# Reshaping an antibody against a HicB family antitoxin, one variant at a time

The target is a type II toxin-antitoxin system HicB family antitoxin from unclassified Caudoviricetes.

Target sequence: MKDSYSTIEVEVLLNEKLQYMGVFGSIRWSEADSCWHGKILGTKHLITYEGDSFEELKRSFKEVVEFTLDRYS

Starting antibody Fv (H: is VH, L: is VL, each numbered sequentially from its first residue): VH: QVQLQQSGPELVKPGASVKMSCKASGYTLTEFPIGWVKQRTGQGLEWIGEINPSDGSTYYNEKFKDKATLTADKSSNTAYMQLSSLTSEDSAVYFCARMNISILAAMDYWGQGTTVTVSS VL: DIELTQSPASLSASVGETVTITCRASGNIDNRLAWYQQKQGKSPQLLVYKASRLGDGVPSRFSGSGSGTQYSLKINSLQPEDFGSYYCQHYLSSSDLTFGGGTKLEIK

Backbone model:
């Protein structure tokens, strides 16, 4: 089966949140670590992602969302 | 600092049950699933199953579904595993470990293990 | 279900050598693979996650690599404290969590 999910991109919403596959996440910059980071919203689990660039942040978010949906949905 | 402290060693008779504990400190138990792992002397690691302490849902390795029962108590920040109908095959060290979804469920912190010895 | 075949089962090496341990999956696991070190009589400790990312406090002489079905753990400049057993592990959504059979590393 072809995996067409690879063409779906992470959205950056106007309220400064990430969205992918119906899952939302926060966007934060850490001065101490000089990196972007965030966490999945709407869950009791602590699920975080990070990146040295904003593109890496989006990539990390996408990865953890796909894993979460595959295992815990 | 994150720690998982497990209950002490158990010497039990065949046919009995044993319940061991895994107390989390340094974080809130409901933030991460807890996995359980068996290791017989000189053997490798076997995954038993996992529990999501937030809602109590569990998932078991098929090999252990009739042997192990996983529970959690949010108020004491403690996860439990009960083993039933013990035989010599159940003599092992049992570990609990925190499954970190952010790193694709790698087990980032482990308890020290509980040794169960089933006497003949 | 996805099975992990770990090799070699045992390995002897000298301090200062570089060693490589392999883990082969029976199907694509999309870099959802971890490596653990277990010293004699102790609990396992996380070394590598996401196939190639070092866990906190893990010395840089450890490195993980691979993709798809083939993965490796490399230990550069082996130290006396590195002996013990090493396990790979996957956690794919559609199958049970599986450990490799382990590799026992003995220092000559």
């Amino acid at each position: 089966m072809k995996d067409s999910y690879s063409t779906i991109e992470v959205e950056v919403l106007l309220n400064e949140k990430l969205q992918y596959m119906g899952v939302f996440g926060s966007i934060r910059w850490s001065e101490a670590d000089s990196c972007w980071h965030g966490k999945i919203l709407g869950t009791k689990h602590l699920i975080t992602y990070e990146g040295d660039s904003f593109e890496e942040l989006k990539r990390s978010f996408k990865e953890v969302v796909e894993f979460t949906l595959d295992r815990y949905s | 600092q994150v720690q998982l402290q497990q209950s002490g060693p158990e010497l039990v008779k065949p046919g009995a049950s044993v319940k061991m504990s895994c107390k989390a400190s340094g974080y809130t138990l409901t933030e991460f699933p807890i996995g359980w792992v068996k290791q017989r002397t000189g053997q490798g690691l076997e995954w038993i199953g996992e529990i999501n302490p937030s809602d109590g849902s569990t998932y078991y390795n098929e090999k252990f579904k009739d042997k192990a029962t996983l529970t959690a108590d949010k108020s004491s920040n403690t996860a439990y595993m009960q083993l039933s109908s013990l035989t010599s095959e159940d003599s092992a060290v049992y570990f609990c470990a925190r499954m970190n979804i952010s790193i694709l469920a790698a087990m980032d912190y482990w308890g020290q293990g509980t040794t169960v010895t089933v006497s003949s | 279900d996805i099975e992990l075949t770990q090799s070699p089962a045992s390995l002897s090496a000298s301090v200062g050598e570089t060693v490589t341990i392999t883990c082969r999956a029976s199907g694509n696991i999309d870099n959802r693979l971890a490596w653990y070190q277990q010293k004699q009589g102790k609990s396992p400790q996380l070394l590598v996650y996401k196939a190639s990312r070092l866990g906190d406090g893990v010395p840089s002489r450890f490195s993980g690599s691979g993709s798809g079905t083939q993965y490796s753990l490399k230990i550069n400049s082996l130290q006396p404290e590195d002996f013990g057993s090493y396990y790979c592990q996957h956690y794919l959504s559609s199958s049970d969590l599986t450990f490799g059979g382990g590799t026992k590393l003995e220092i000559k």

Every effect reported here rests on how a structure prediction model scores the interface, so structures and outcomes alike are computed, not measured.

## 1. H:Tyr59Arg with H:Ile101Val

Q: In the parent, here the starting design, H:Tyr59 packs on the target's Arg71, and H:Ile101 packs on target His45, Ile47, Phe67 and Tyr72. Is changing them to arginine and valine likely to hurt the interaction with the target?

A: Yes, it likely hurts it, and the parent stays. H:Arg59 still packs on target Arg71, but now sets like charge against like, which probably counts against it. The smaller H:Val101 loses touch with target His45. L:Tyr91 also gives up its contacts with target Phe67 and Arg71.

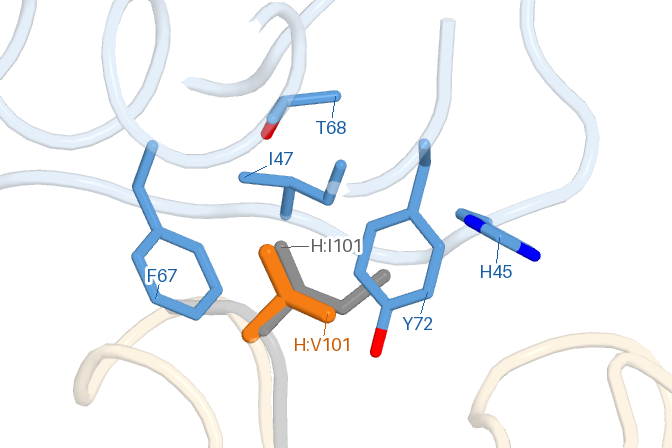
H:Ile101Val, with the old side chain in gray, the new one in orange and target His45, Ile47, Phe67, Thr68 and Tyr72 in blue. Each close-up shows one of several predicted models, with close polar atoms joined by dashes; a bond that most other predictions lack is treated as absent in the text.

## 2. H:Ser102Tyr with L:Tyr91Met

Q: H:Ser102 hydrogen-bonds to target Thr48, both to its side chain and to its backbone. L:Tyr91 packs on target Phe67 and Arg71 and hydrogen-bonds to Arg71 and Tyr72. Assume both mutations are introduced. Is binding predicted to drop?

A: Yes, it's predicted to drop a long way, and the parent stays. The model can't settle on how this variant docks, so there are no new contacts to read. Tyrosine is far larger than serine, and may simply not fit beside Thr48.

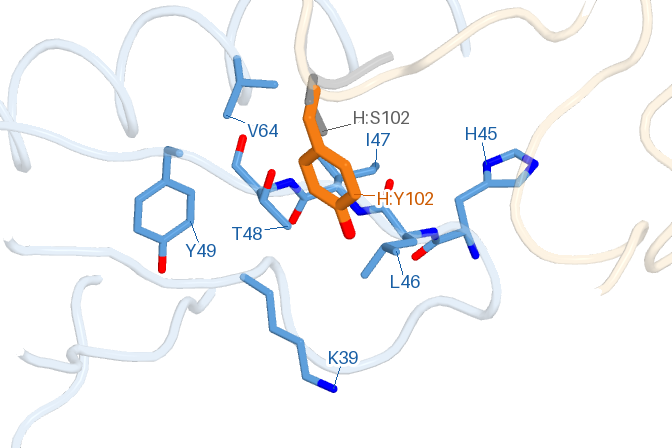
H:Ser102Tyr, the variant laid onto the parent's pose, near target Lys39, His45, Leu46, Ile47, Thr48, Tyr49 and Val64.

## 3. H:Ser102Asp with L:Tyr91Asn

Q: The same two parent residues change again: the serine bonded to target Thr48, and the tyrosine against target Phe67, Arg71 and Tyr72. Good or bad for binding: H:Ser102Asp plus L:Tyr91Asn?

A: Bad, by a wide margin, the model predicts. The parent stays. Again the docking is too uncertain to list contacts. Aspartate is closer to serine in size but brings a negative charge, which may not suit this spot. The pairing leaves each mutation's share unknown.

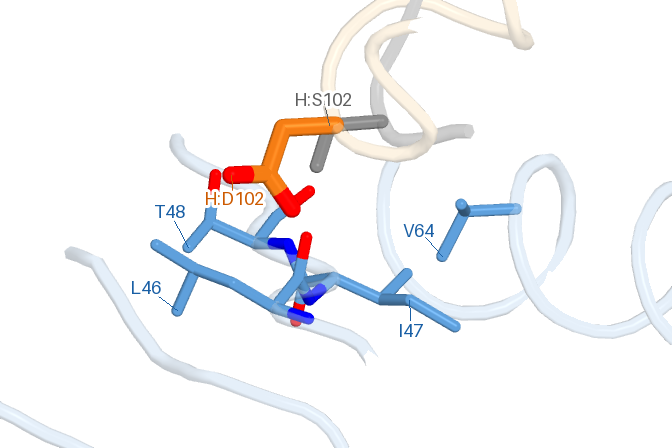
H:Ser102Asp, the variant laid onto the parent's pose, near target Leu46, Ile47, Thr48 and Val64.

## 4. H:Thr30Ala

Q: H:Thr30 sits at the rim, only grazing target Lys44 and His45. Is trimming it to alanine likely to hurt the interaction?

A: No, the interaction probably stays about the same, so the parent is kept. H:Ala30 grazes the same two residues, and H:Glu50 now also packs on target Tyr72. A side chain with so little contact probably has little to lose.

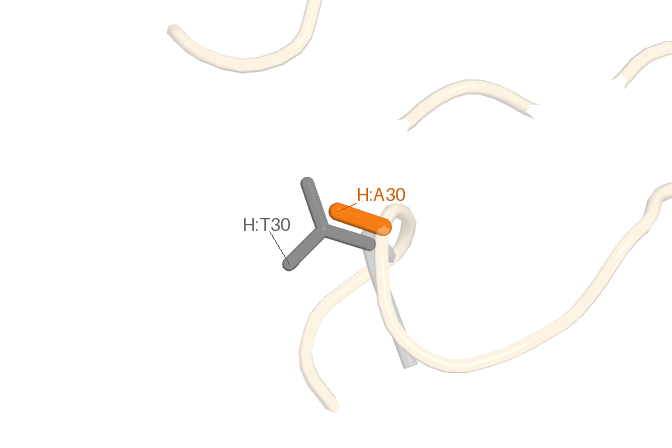
H:Thr30Ala, with no target residue close enough to be drawn.

## 5. H:Met99Arg with H:Leu104Lys

Q: H:Met99 makes only slight contact with target Tyr72, while H:Leu104 packs on target Glu63 and Phe67. Assume both become positively charged. Is binding predicted to drop?

A: Yes, a steep drop is predicted, and the parent stays. No reliable docking emerges, so the new contacts are unknown. One likely problem is that lysine puts a charge where a nonpolar side chain had covered Phe67, though the arginine could be at fault too.

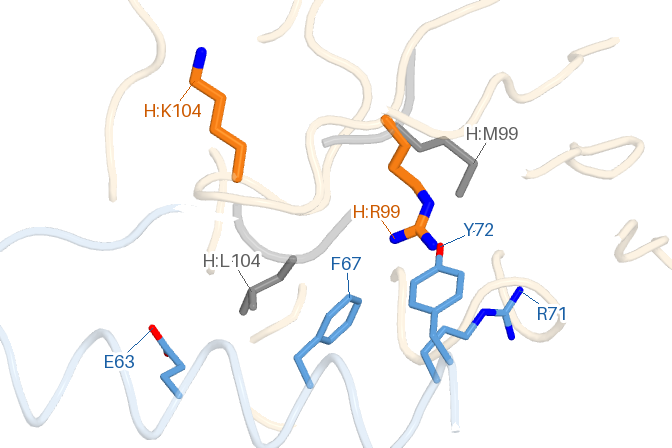
H:Leu104Lys and H:Met99Arg, the variant laid onto the parent's pose, near target Glu63, Phe67, Arg71 and Tyr72.

## 6. H:Glu31Asp with H:Ser54Arg

Q: H:Glu31 packs on target Leu46 and shares a backbone-to-backbone hydrogen bond with it. H:Ser54 packs on target Lys44. Good or bad for binding: H:Glu31Asp plus H:Ser54Arg?

A: Bad, and predicted to be much worse than the parent, which stays. H:Asp31 keeps both contacts with Leu46. H:Arg54 still packs on Lys44, but there two positive charges meet, a plausible source of trouble. H:Phe32 also loses its packing on Leu46.

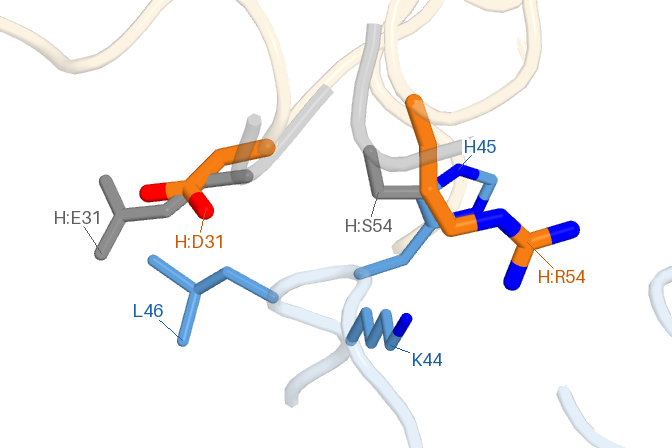
H:Glu31Asp and H:Ser54Arg near target Lys44, His45 and Leu46.

## 7. H:Phe32Pro with L:Arg32Phe

Q: These residues share a number but sit on different chains. H:Phe32 packs on target Leu46, and L:Arg32 packs on target Phe67. Is swapping in proline and phenylalanine likely to hurt the interaction?

A: Yes, it likely hurts it badly, and the parent stays. The predicted docking is too unsure to show what the new residues touch. Proline lacks the broad aromatic ring that covered Leu46, which may be part of the reason.

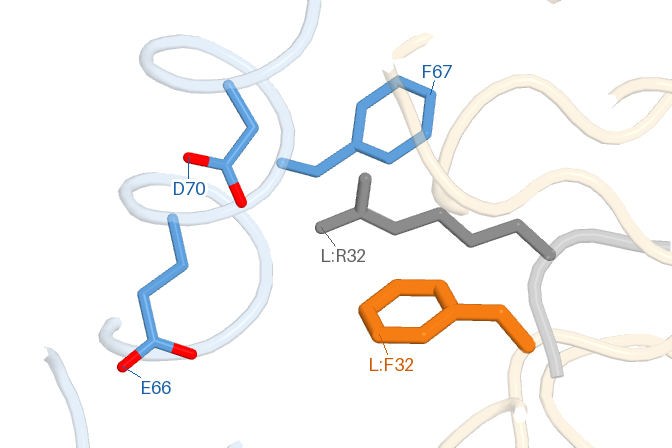
L:Arg32Phe near target Glu66, Phe67 and Asp70.

## 8. L:Ser95Gly with L:Leu97Phe

Q: L:Ser95 hydrogen-bonds to target Arg71 through its own backbone, and L:Leu97 has no lasting contact with the target. Assume both mutations are introduced. Is binding predicted to drop?

A: No, it's predicted to rise, and this variant becomes the parent. L:Gly95 keeps the backbone bond, which needs no side chain. L:Phe97 now packs on Arg71, and aromatic rings often pair well with arginine. L:Tyr91 lets go of Phe67 and Arg71, yet the prediction still improves. The two mutations were not tried separately.

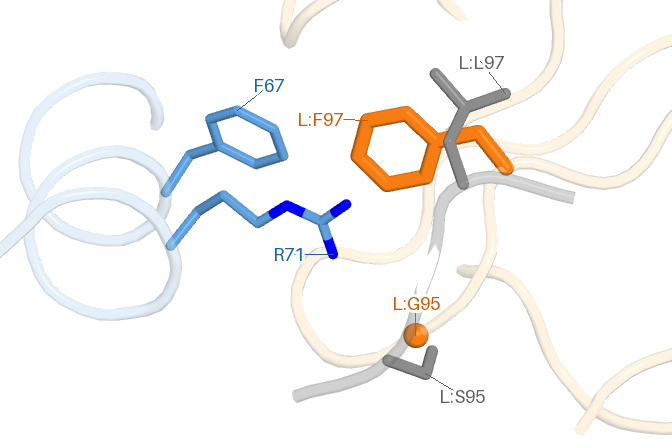
L:Ser95Gly and L:Leu97Phe near target Phe67 and Arg71.

## 9. H:Phe32Val

Q: H:Phe32 still packs on target Leu46 in the new parent. Good or bad for binding: H:Phe32Val, on its own?

A: Bad, with a large predicted loss, so the parent stays. H:Val32 has no steady contact with the target. Its neighbors suffer as well: H:Glu31 loses its bond to and packing on Leu46, and H:Asn52 loses its hydrogen bond to target His45. Valine is probably too small to do the ring's job.

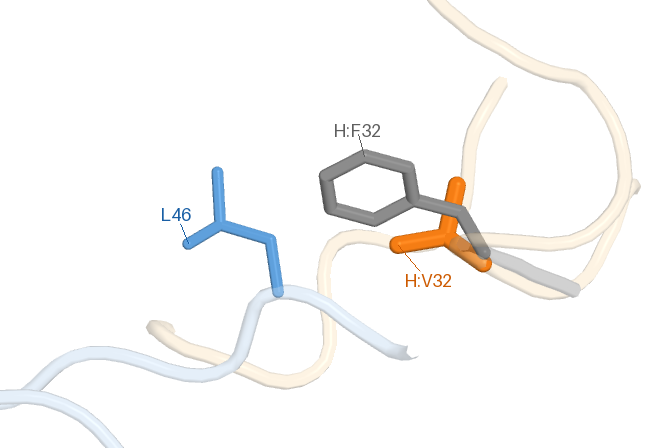
H:Phe32Val near target Leu46.

## 10. H:Asn52Asp

Q: H:Asn52 hydrogen-bonds to target His45. Is replacing it with aspartate, similar in size but negatively charged, likely to hurt the interaction?

A: No, it should actually help, and the mutation is carried forward. H:Asp52 keeps the hydrogen bond and also packs on His45. Histidine can carry a positive charge, so an acidic partner plausibly suits it better than a neutral one.

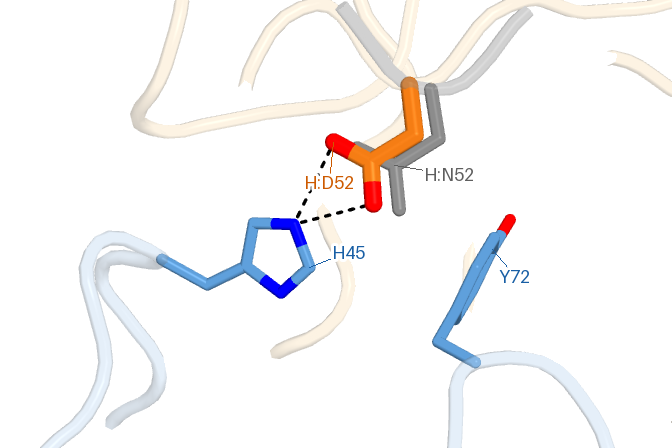
H:Asn52Asp near target His45 and Tyr72.

## 11. H:Glu31Asp with H:Leu104Tyr

Q: H:Glu31 holds target Leu46 as before, and H:Leu104 packs on target Glu63, Val64 and Phe67. Assume they become aspartate and tyrosine. Is binding predicted to drop?

A: Yes, predicted to drop sharply, and the parent stays. On paper nothing is lost: H:Asp31 keeps its contacts, while H:Tyr104 keeps all three of leucine's and adds a hydrogen bond to Glu63. The contacts don't explain the fall.

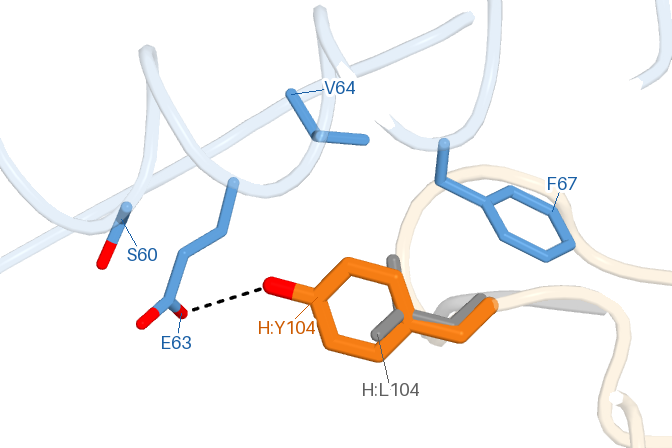
H:Leu104Tyr near target Ser60, Glu63, Val64 and Phe67.

## 12. H:Pro33Leu with L:Ser93Ile

Q: H:Pro33 packs on target Tyr72. L:Ser93 packs on target Phe67 and hydrogen-bonds to Arg71 through its backbone. Good or bad for binding: H:Pro33Leu plus L:Ser93Ile?

A: Bad, and by a large predicted margin. The parent stays. The model finds no docking it trusts. Isoleucine is much bulkier than serine and may crowd the contact with Phe67, but the pair can't be untangled.

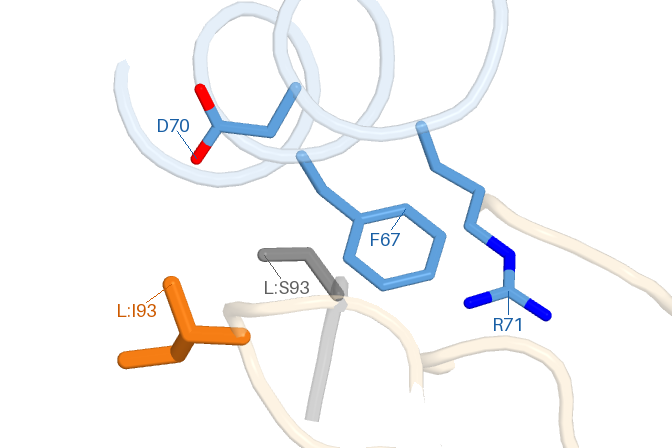
L:Ser93Ile, the variant laid onto the parent's pose, near target Phe67, Asp70 and Arg71.

## 13. H:Glu31Arg

Q: H:Glu31 meets target Leu46 through packing and a backbone-to-backbone hydrogen bond. Is reversing its charge with arginine likely to hurt the interaction?

A: Yes, it likely hurts it severely, and the parent stays. The antibody docks differently, and H:Arg31 has no steady contact with the target. Positively charged Lys44 lies close to Leu46 in the target's chain, so repulsion is a possible cause.

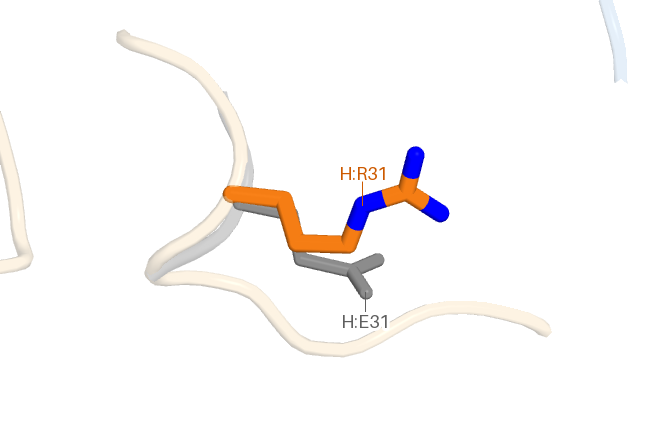
H:Glu31Arg, with the old binder laid onto the new pose and no target residue close enough to be drawn.

## 14. H:Phe32Trp with H:Ser102Lys

Q: H:Phe32 packs on target Leu46, and H:Ser102 hydrogen-bonds to target Thr48. Assume tryptophan and lysine replace them. Is binding predicted to drop?

A: Yes, a large drop is predicted, and the parent stays. The antibody shifts to another site, where H:Trp32 packs on target Asp33 and His37. H:Lys102 packs on Asp33, Cys35 and Glu50 and bonds to the backbone of Asp33. Attraction between lysine and those acidic residues may favor the move.

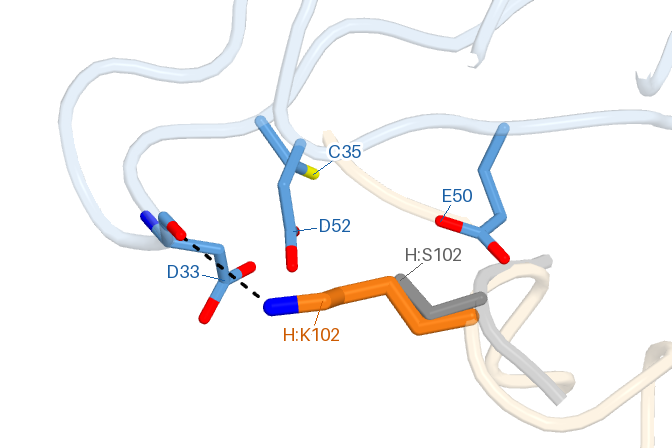
H:Ser102Lys, with the old binder laid onto the new pose, near target Asp33, Cys35, Glu50 and Asp52.

## 15. L:Arg32Met

Q: In the current parent, L:Arg32 only brushes target Glu63 and Phe67. Good or bad for binding: L:Arg32Met?

A: Bad, and far worse than the parent by prediction, so the parent stays. No dependable docking comes out. Methionine removes a positive charge near acidic Glu63, which may matter, though such light contact hardly accounts for so large a fall.

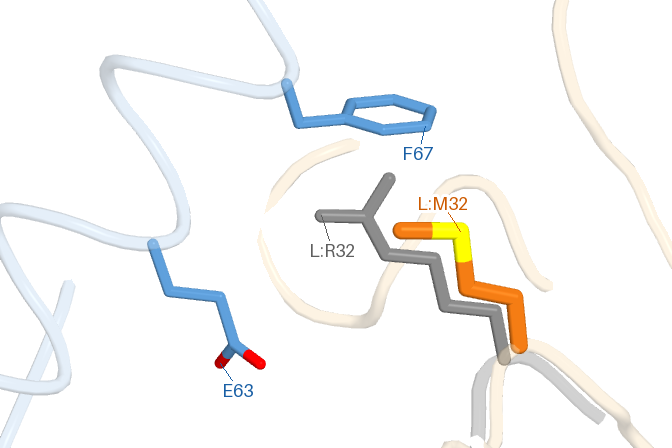
L:Arg32Met, the variant laid onto the parent's pose, near target Glu63 and Phe67.

## 16. H:Met99Leu with L:Tyr91Leu

Q: H:Met99 lightly touches target Tyr72, and L:Tyr91 now lightly touches target Phe67. Is making both leucine likely to hurt the interaction?

A: No, it should help, the model predicts, and both mutations are carried forward. The contacts don't show why: each leucine touches just what its predecessor did, and H:Ile101 even loses its packing on Phe67.

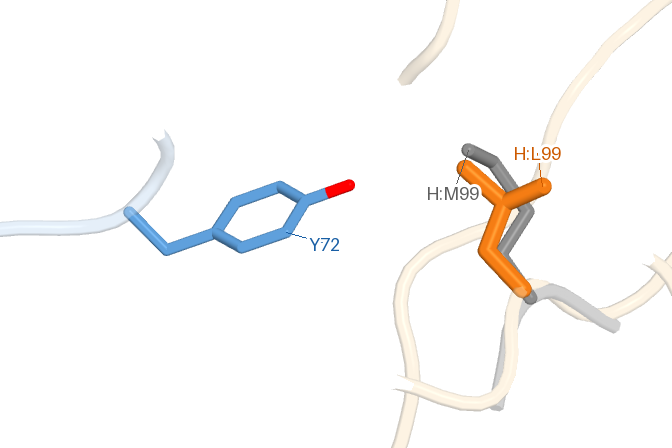
H:Met99Leu near target Tyr72.

## 17. H:Glu31Phe

Q: H:Glu31 still packs on and bonds to target Leu46. Assume phenylalanine replaces it. Is binding predicted to drop?

A: No, it's predicted to stay about level, so the parent is kept. H:Phe31 retains the packing and the backbone-to-backbone bond. The acidic charge seems dispensable here.

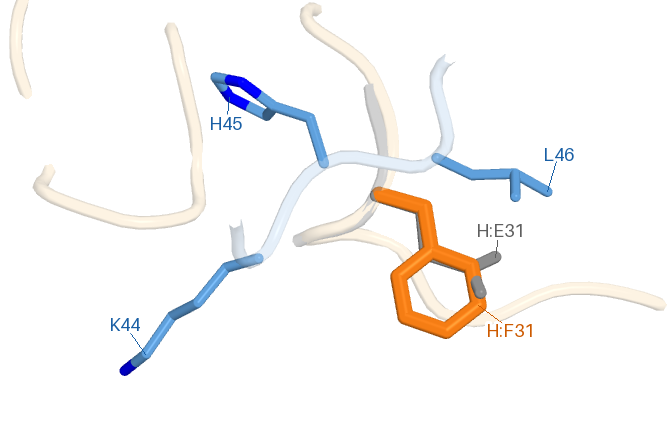
H:Glu31Phe near target Lys44, His45 and Leu46.

## The overall best

The best design is the variant from trial 16, predicted to be far better than the start. It carries H:Asn52Asp, H:Met99Leu, L:Tyr91Leu, L:Ser95Gly and L:Leu97Phe.

Final design: VH: QVQLQQSGPELVKPGASVKMSCKASGYTLTEFPIGWVKQRTGQGLEWIGEIDPSDGSTYYNEKFKDKATLTADKSSNTAYMQLSSLTSEDSAVYFCARLNISILAAMDYWGQGTTVTVSS VL: DIELTQSPASLSASVGETVTITCRASGNIDNRLAWYQQKQGKSPQLLVYKASRLGDGVPSRFSGSGSGTQYSLKINSLQPEDFGSYYCQHLLSSGDFTFGGGTKLEIK

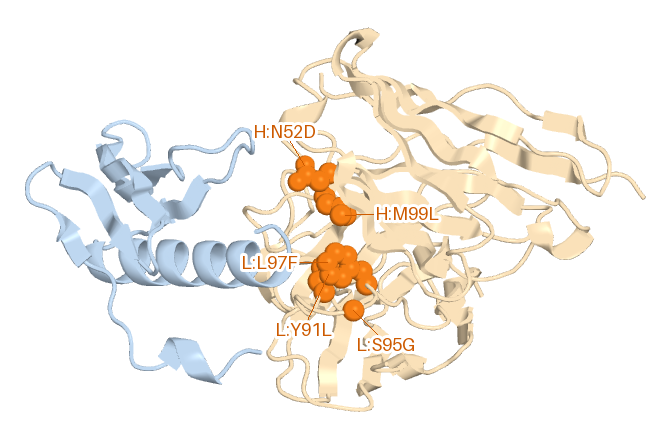
The whole final complex, with the target in pale blue, the binder in pale orange and the side chains that differ from the start as orange spheres.

## What this target wants from a binder

The predictions favor an aromatic anchor on target Leu46. H:Phe32 fills that role, and valine alone fails there; proline and tryptophan also fail, but in pairs. Next door, position H:31 accepts phenylalanine but not arginine, while aspartate appears only in losing pairs.

Beside target His45, an acidic side chain at H:52 is favored. Against Thr48, small, neutral H:Ser102 looks best: tyrosine, aspartate and lysine all accompany large losses, though never alone. Nonpolar H:Leu104 suits Phe67 and its neighbors better than lysine or tyrosine, with the same caveat.

Around Arg71, the favored light chain pairs a backbone hydrogen bond from L:Gly95 with aromatic L:Phe97. H:Glu50 forms a salt bridge with Arg71, and L:Lys50 another with Glu63; neither was varied, so their worth is untested. L:Arg32 seems worth keeping despite its light touch.

What to avoid is mostly added positive charge near target Lys44 and Arg71, and bulk or charge in place of H:Ser102. A preserved contact list is no guarantee either, as H:Leu104Tyr with H:Glu31Asp shows.